Engineer: The target is the TRAF-like domain of a seven-in-absentia protein from flowering plants: MVFNCFGRQFCLHFEAFQLGMAPSYMAFLRFMGDDNEAKKFSYSLEVGGNGRKLIWQGIPRSIRDGHRKVRDSQDGAGLIIQRSLALYFSGGYRQELKLRVTGRILKEE

The starting antibody Fv is: VH: QITLKESGPTLVKPTQTLTLTCTVSGFSHRLLQVHWIRQPPGKALEWLGVIFLDDKKSYNAAFMSRLTITKDNSKNQVVLTMNNMDPVDTATYYCARARPGYQPLHYWGQGTLVTVSS VL: DIQMTQSPSSLSASVGDRVTITCKASQDVFFFLAWYQQKPGKAPKLLIYDASKRHTGVPDRFSGSGYGTDFTFTISSLQPEDIATYFCQQQVLDTSTFGQGTKLEIK

A model of the two together, with the target as the first chain:
Amino acid sequence: MVFNCFGRQFCLHFEAFQLGMAPSYMAFLRFMGDDNEAKKFSYSLEVGGNGRKLIWQGIPRSIRDGHRKVRDSQDGAGLIIQRSLALYFSGGYRQELKLRVTGRILKEE
Amino acid sequence: QITLKESGPTLVKPTQTLTLTCTVSGFSHRLLQVHWIRQPPGKALEWLGVIFLDDKKSYNAAFMSRLTITKDNSKNQVVLTMNNMDPVDTATYYCARARPGYQPLHYWGQGTLVTVSS
Amino acid sequence: DIQMTQSPSSLSASVGDRVTITCKASQDVFFFLAWYQQKPGKAPKLLIYDASKRHTGVPDRFSGSGYGTDFTFTISSLQPEDIATYFCQQQVLDTSTFGQGTKLEIK
């Protein structure tokens, strides 16, 4: 999904993967520009339900950025939600996953 | 290199208001989730609160009636205000900052000892 | 609020010993659990985050494990420089809690 903010383009990625034996989901933002420009921004992602919320905050990944550089030095991988936590946010006893991920992009001064 | 430095008075009288300033420097996103923690001499760490990137705040319930955290992005500063100080509030006060991501506290200031006494 | 209970509150061990510290949460904190080392007169230093991930530059002898409410921190072979107080911390939501600490001394 592509967003237009501050005259620039950002893409929200959502990926399913296995973390050990646990199915998990990751959400993160990529920036349509280089690494130096990406560092001018920050963002938060929020997921919640059942009276609780989880807030993840970081720096968007440049579309040009290599996974090694992103992994170790600048920002975390992204908002990671294990399935057990996702079920908790969906009401805990429901078999249906309903996640609302909201976010905010900020330009650093 | 992210660095944090706490500044403010080291001696406060009972009932007075404490104001501490955390100055964040370095070339990373400086005010990305800044926390305040205190440690009474010889005792455990006590989390006070956090200010998030978007100015949302969360406080330890035990302190929330007298605690305010604010920030000034232009000065790269986060300010702790604690009203009605008491001798039991004597502690080393730290500011700390998370890396991008969840809230593990990667960067800590050196701390400042605040003594509350007559 | 989520209570964090560490065990033991203090312990004494010899160089080369395996040291284990536990932390129990009063509610599910999933994997949002960190371990810190604090030497006297110094600010705490992050060792382990997300229950089991070592922070950059942390020696391999330090490890963490656990999920949910029961967490373990281990020093596989104690070194003289490991004299410190160790704290766990949960940050599962928008609030945080530290354990009461474990003071580690060398015999």

Where does it sit?

Analyst: Across the target's strands, chiefly Arg52 to Gly58, and against a helix carrying Leu85, Tyr88 and Phe89. H: and L: mark the antibody's heavy and light chains, unprefixed residues are the target's, and numbering is sequential along each chain. All structures and binding effects here are computed, not measured.

Engineer: The first round changes H:glutamine 33 to glutamate, H:proline 100 to tyrosine and L:phenylalanine 30 to methionine. Is the binder predicted to engage more strongly?

Analyst: No, less strongly, so the start remains the incumbent, our best so far. There, H:Gln33 hydrogen-bonds to Gln57, H:Pro100 grazes the Asp75 loop and L:Phe30 rests on Leu85. The variant has no reliable placement, and no mutation can be singled out.

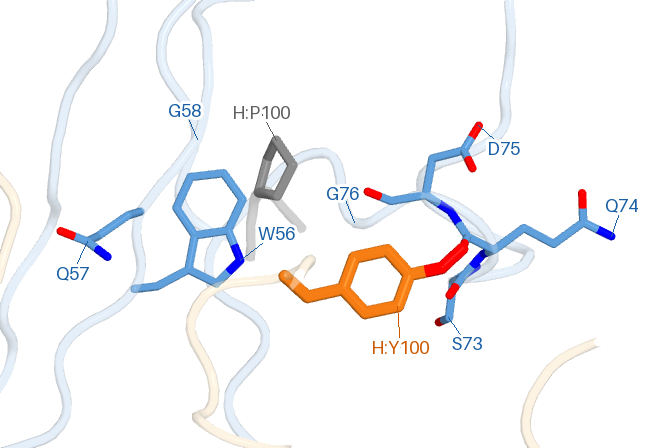
H:proline 100 to tyrosine, with the old side chain gray, the new one orange, and target residues including Gln57 and Asp75 blue. Only one of the repeated predictions is pictured each time, with dashes for its possible hydrogen bonds; the text goes by what most predictions agree on, which may be fewer bonds.

Engineer: Do H:histidine 29 to arginine, H:aspartate 54 to tyrosine and L:phenylalanine 30 to isoleucine make a stronger predicted binder?

Analyst: No, weaker. The original residues lie against Glu108, Arg104 and Leu85, respectively. Arginine could in principle pair with Glu108, but the variant's position is too uncertain to tell.

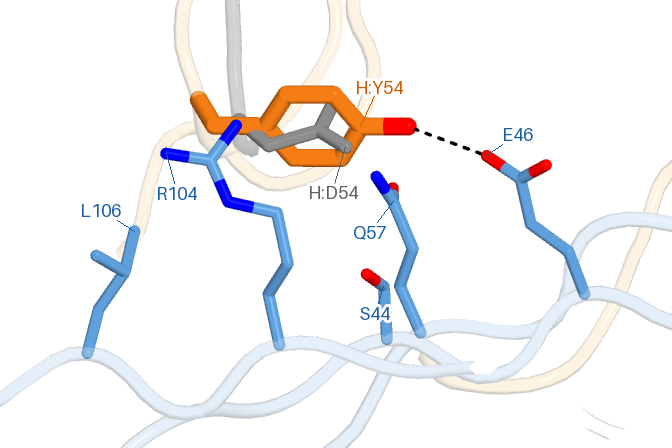
H:aspartate 54 to tyrosine, with target Glu46, Arg104 and Leu106.

Engineer: Rate H:lysine 56 to threonine: helps, hurts or neutral?

Analyst: It hurts, by prediction. H:Lys56 forms a salt bridge with Glu46, although it also sits near the like-charged Lys53. No dependable pose emerges for the short, neutral threonine, but I infer that the bridge outweighs the repulsion.

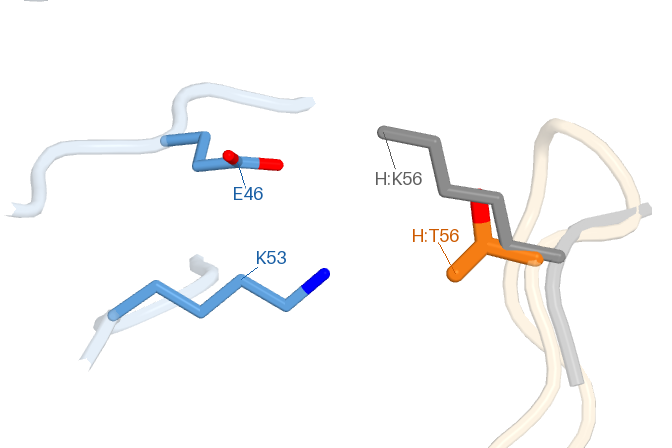
H:lysine 56 to threonine, with target Glu46 and Lys53.

Engineer: Up, down or flat: predicted binding after L:phenylalanine 30 to threonine?

Analyst: Far down. The ring covers Leu85 on the helix, and a small polar side chain probably cannot replace that hydrophobic contact. Where the variant sits is unresolved.

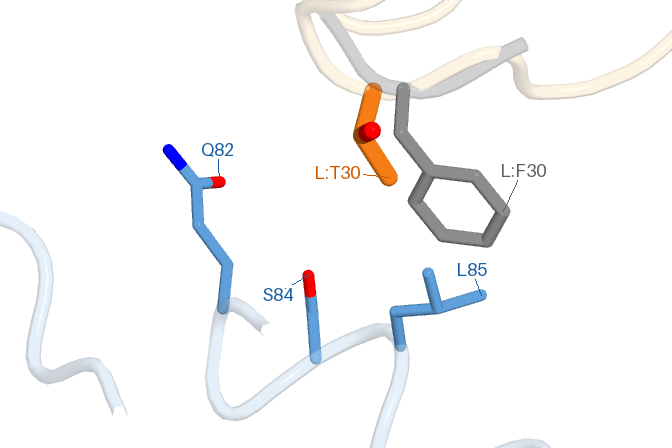
L:phenylalanine 30 to threonine, with target Gln82, Ser84 and Leu85.

Engineer: Will H:leucine 53 to proline, H:arginine 99 to tyrosine and L:phenylalanine 30 to tyrosine strengthen the modeled engagement?

Analyst: No, they weaken it. In the incumbent, H:Leu53 lies against Ser42, Tyr43 and Leu106, H:Arg99 has no steady partner, and L:Phe30 meets Leu85. Proline might distort its loop, but without a trustworthy pose the cause stays open.

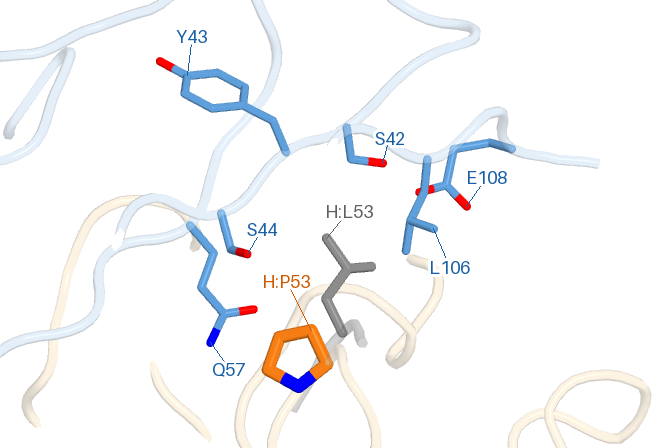
H:leucine 53 to proline, with target Ser42, Tyr43 and Leu106.

Engineer: With H:glutamine 33 to serine, H:glycine 101 to leucine and L:valine 92 to tryptophan, is predicted binding stronger than the incumbent's?

Analyst: No, weaker. H:Gln33 and H:Gly101 both hydrogen-bond to Gln57, the glycine backbone to backbone, while L:Val92 skims Lys53 and Leu54. A side chain at H:101 may crowd that close approach, though the variant cannot be placed with confidence.

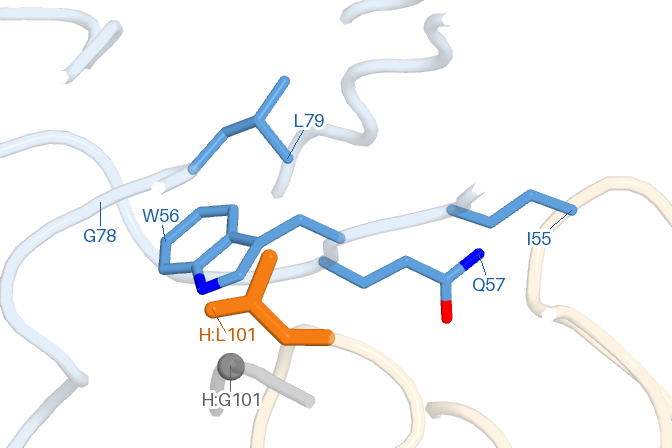
H:glycine 101 to leucine, laid onto the earlier design's pose, with target Ile55, Trp56 and Gln57.

Engineer: How does H:phenylalanine 52 to asparagine rate?

Analyst: It hurts predicted binding. H:Phe52 leans on Ile55, a hydrophobic side chain that polar asparagine presumably covers poorly. The new geometry is uncertain.

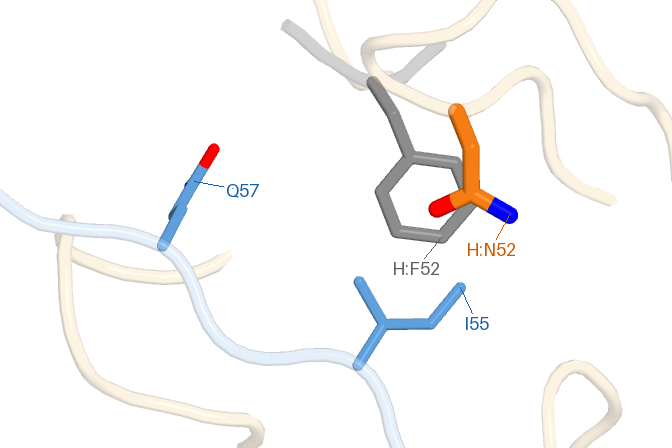
H:phenylalanine 52 to asparagine, with target Ile55 and Gln57.

Engineer: Up, down or flat after H:phenylalanine 52 to tyrosine, H:proline 100 to tryptophan and L:leucine 93 to phenylalanine?

Analyst: Predicted binding goes up, and this becomes the incumbent. H:Tyr52 keeps Ile55 and adds Gln57. H:Trp100 settles against Ile59, Asp75 and Gly76, where proline makes only glancing contact. L:Phe93 keeps Arg52 and trades Lys53 for Leu85, Tyr88 and Phe89. Elsewhere, H:Arg30 gains a salt bridge with Glu108. Broader aromatic coverage is a plausible reason, but the credit belongs to the set.

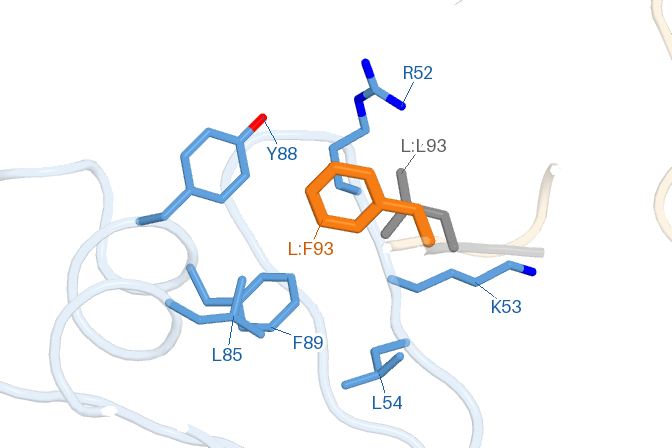
L:leucine 93 to phenylalanine, with target Arg52, Leu85, Tyr88 and Phe89.

Engineer: On that design, is H:tyrosine 52 to methionine expected to make the binder engage more strongly?

Analyst: No, about as strongly, so tyrosine stays. Methionine holds Ile55 but gives up Gln57. Meanwhile, L:Tyr49 gains a hydrogen bond to the Gln74 backbone, and H:Lys56 comes near Lys53. Taken with the asparagine result, this suggests that hydrophobic cover of Ile55 matters more than a ring.

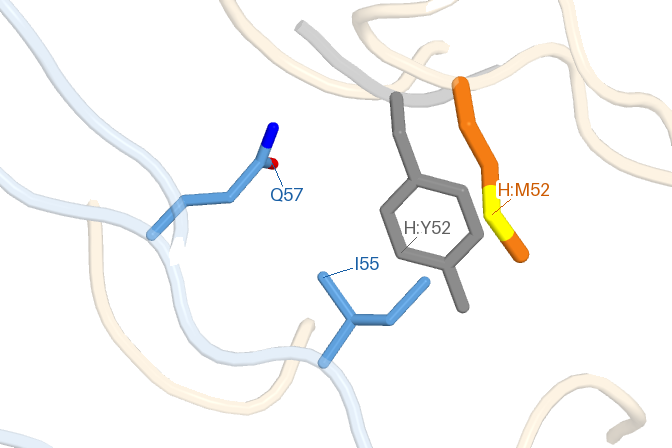
H:tyrosine 52 to methionine, with target Ile55 and Gln57.

Engineer: Do H:arginine 30 to aspartate, H:tyrosine 52 to leucine and H:glycine 101 to tryptophan give a stronger predicted binder?

Analyst: No, far weaker. At stake are the Glu108 salt bridge, the packing on Ile55 and Gln57, and the backbone bond to Gln57. Aspartate could repel Glu108 and tryptophan could obstruct the strand, but there is no credible pose to confirm either.

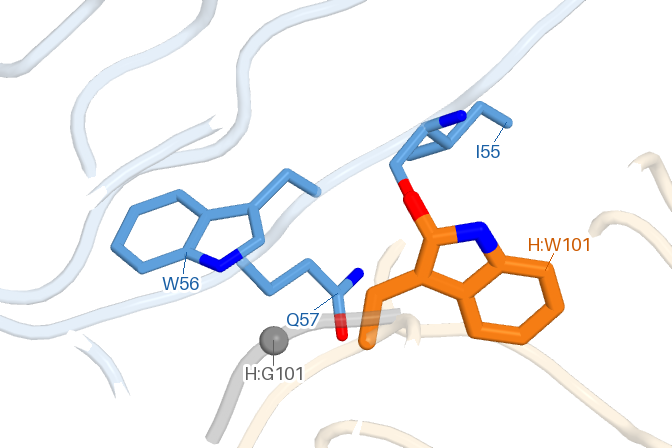
H:glycine 101 to tryptophan, with target Ile55, Trp56 and Gln57.

Engineer: Rate L:aspartate 94 to threonine.

Analyst: It helps predicted binding and is carried forward. Aspartate touches Lys53, while threonine also reaches Ile55, perhaps because its methyl group suits that nonpolar surface. The gain comes even though H:Arg30 loses its salt bridge with Glu108.

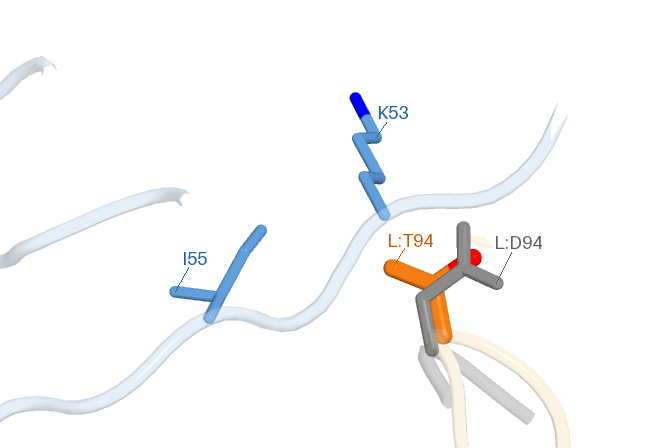
L:aspartate 94 to threonine, with target Lys53 and Ile55.

Engineer: Which way does computed binding go with H:leucine 53 to threonine, H:arginine 99 to asparagine and L:phenylalanine 32 to tryptophan?

Analyst: Down. H:Thr53 exchanges packing on Leu106 for a hydrogen bond to Gln57. H:Arg99, which in this incumbent touches Gln74 and forms a salt bridge with Asp75, gives way to an asparagine with no lasting contact. L:Trp32 keeps Leu54 and Leu85, so the heavy-chain losses seem the likelier cause.

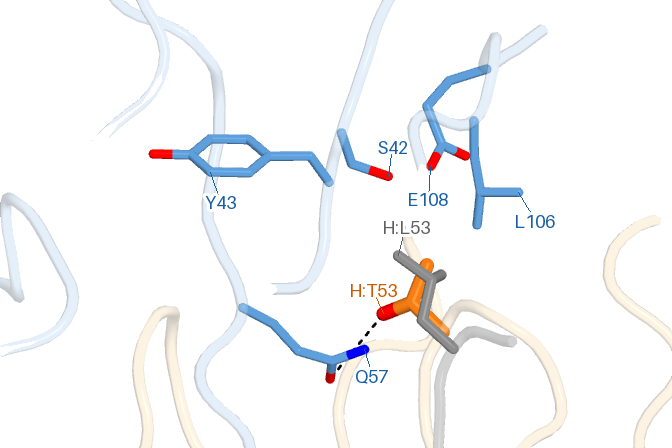
H:leucine 53 to threonine, with target Gln57 and Leu106.

Engineer: Will H:glutamine 33 to threonine, H:tyrosine 102 to aspartate and L:phenylalanine 31 to asparagine let the modeled binder engage more strongly?

Analyst: No, about as strongly, and the incumbent stays. H:Asp102 merely brushes Ile55, giving up tyrosine's packing on Leu54, Trp56 and Leu79 and its bond to the Ile80 backbone. L:Asn31 loses most of the Gln82 contact. New hydrogen bonds to Gln57, from H:Thr33 and the H:Leu53 backbone, may compensate.

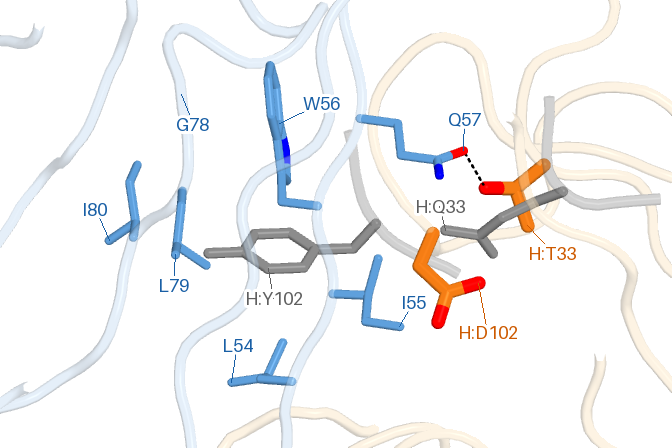
H:tyrosine 102 to aspartate and H:glutamine 33 to threonine, with target Leu54, Trp56, Gln57 and Ile80.

Engineer: Is the L:tyrosine 49 to phenylalanine variant a stronger predicted binder?

Analyst: No, equivalent, so it is not kept. This framework tyrosine lies against Asp75 and hydrogen-bonds to it, whereas phenylalanine only grazes Gln74. The bond apparently adds little, perhaps because water can replace it.

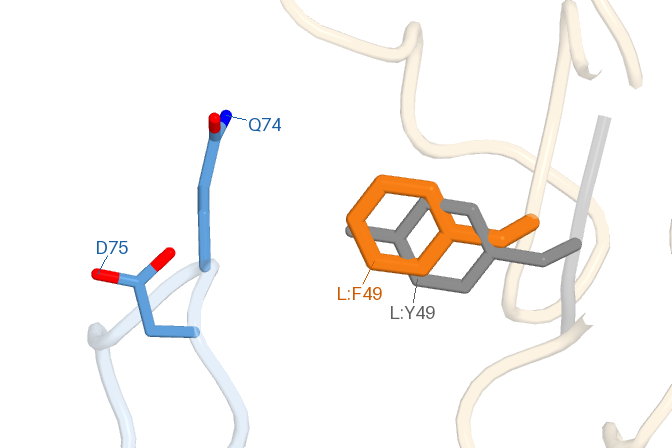
L:tyrosine 49 to phenylalanine, with target Gln74 and Asp75.

Engineer: Rate H:tyrosine 52 to phenylalanine, H:tryptophan 100 to proline and L:phenylalanine 93 to leucine.

Analyst: Restoring these starting residues hurts predicted binding. H:Phe52 retains Ile55 and Gln57, but H:Pro100 keeps only Ile59, losing Ser42 and Gly58, and L:Leu93 trades Tyr88 for Leu54. H:Tyr102 also leaves Leu54, Trp56 and Leu79 for Asp75. New contacts from H:His29 to Lys39 and H:Gly101 to Trp56 apparently fall short. The larger residues may together support neighboring contacts as well as their own.

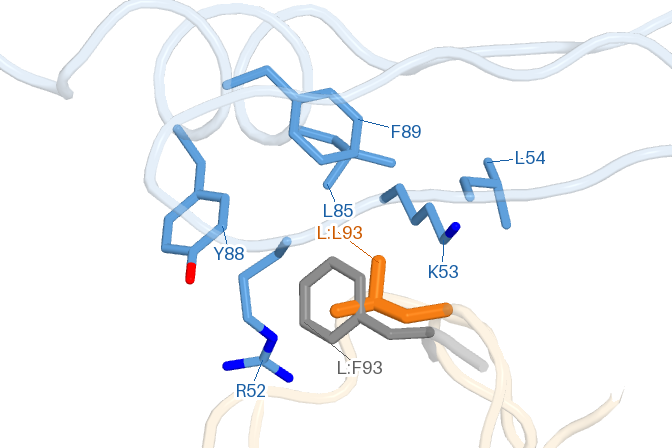
L:phenylalanine 93 to leucine, with target Leu54, Tyr88 and Phe89.

Engineer: Up, down or flat after L:valine 92 to phenylalanine?

Analyst: Down, in the prediction. Valine hardly reaches Leu54, whereas the new ring lies on Leu85, Tyr88 and Phe89. However, L:Phe93 loses Tyr88 and Phe89, and L:Gln27 loses its hydrogen bond to Arg52. The adjacent rings seem to compete for one patch.

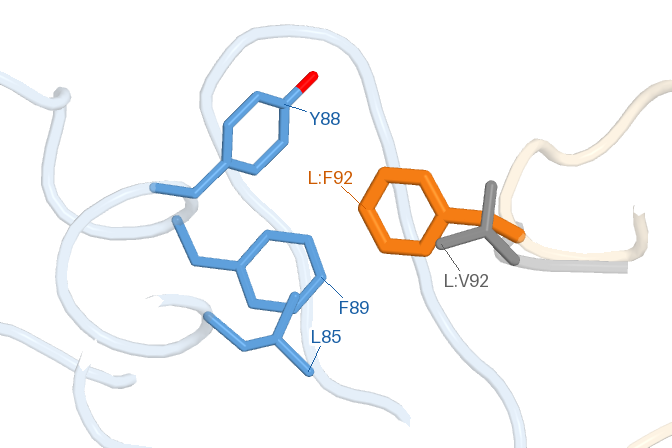
L:valine 92 to phenylalanine, with target Leu85, Tyr88 and Phe89.

Engineer: Are H:tyrosine 102 to histidine, H:glutamine 103 to asparagine and H:leucine 105 to proline predicted to make the binder engage more strongly?

Analyst: Yes, more strongly, and all are kept. H:His102 retains Leu54 and Trp56, lets go of Leu79, and hydrogen-bonds to the backbone of Ile55 instead of Ile80. H:Asn103 brushes Asp75, where glutamine has no steady contact, and H:Trp100 gains Gln57. Neither residue at H:105 steadily touches the target, so any effect there may come through loop shape. The contributions cannot be separated.

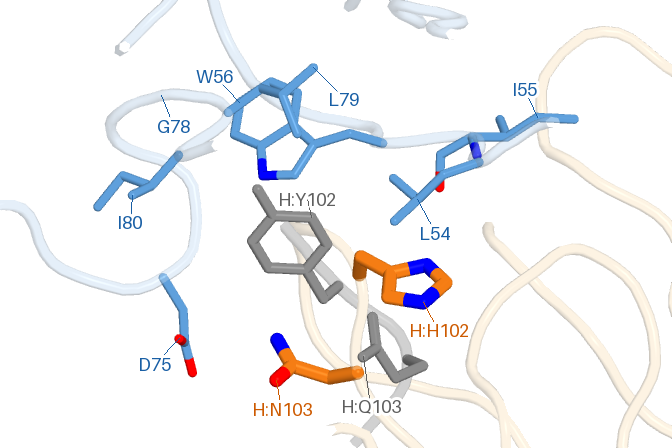
H:tyrosine 102 to histidine and H:glutamine 103 to asparagine, with target Leu54, Ile55, Trp56 and Asp75.

Engineer: Which design is best overall?

Analyst: That one, carrying H:Tyr52, H:Trp100, H:His102, H:Asn103, H:Pro105, L:Phe93 and L:Thr94. Its predicted binding is far better than the start's, with moderate confidence in the modeled interface. Its sequence is: VH: QITLKESGPTLVKPTQTLTLTCTVSGFSHRLLQVHWIRQPPGKALEWLGVIYLDDKKSYNAAFMSRLTITKDNSKNQVVLTMNNMDPVDTATYYCARARWGHNPPHYWGQGTLVTVSS VL: DIQMTQSPSSLSASVGDRVTITCKASQDVFFFLAWYQQKPGKAPKLLIYDASKRHTGVPDRFSGSGYGTDFTFTISSLQPEDIATYFCQQQVFTTSTFGQGTKLEIK

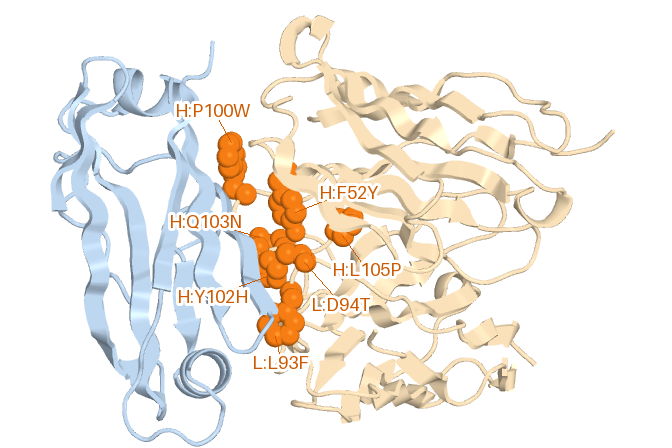
The whole final complex, with the target pale blue, the binder pale orange and side chains that differ from the start as orange spheres.

Engineer: What does this target want from a binder?

Analyst: The predictions favor hydrophobic cover and backbone hydrogen bonds along the strand from Leu54 to Gln57. That means tyrosine or methionine at H:52 and threonine at L:94 over Ile55, with H:Gly101 and H:His102 bonding to the backbone and H:Trp100 alongside. On the helix, they favor aromatic rings at L:30 and L:93. Around these, positive side chains meet the target's acids, H:Lys56 at Glu46 and H:Arg99 at Asp75. Support for H:99 through H:102 and for L:93 comes only from combined mutations, so it is less certain.

They argue against small polar residues at L:30 or H:52, removing the lysine at H:56, and a competing ring at L:92. More tentatively, they also disfavor bulk at H:101 and replacing H:Leu53 where it meets Leu106.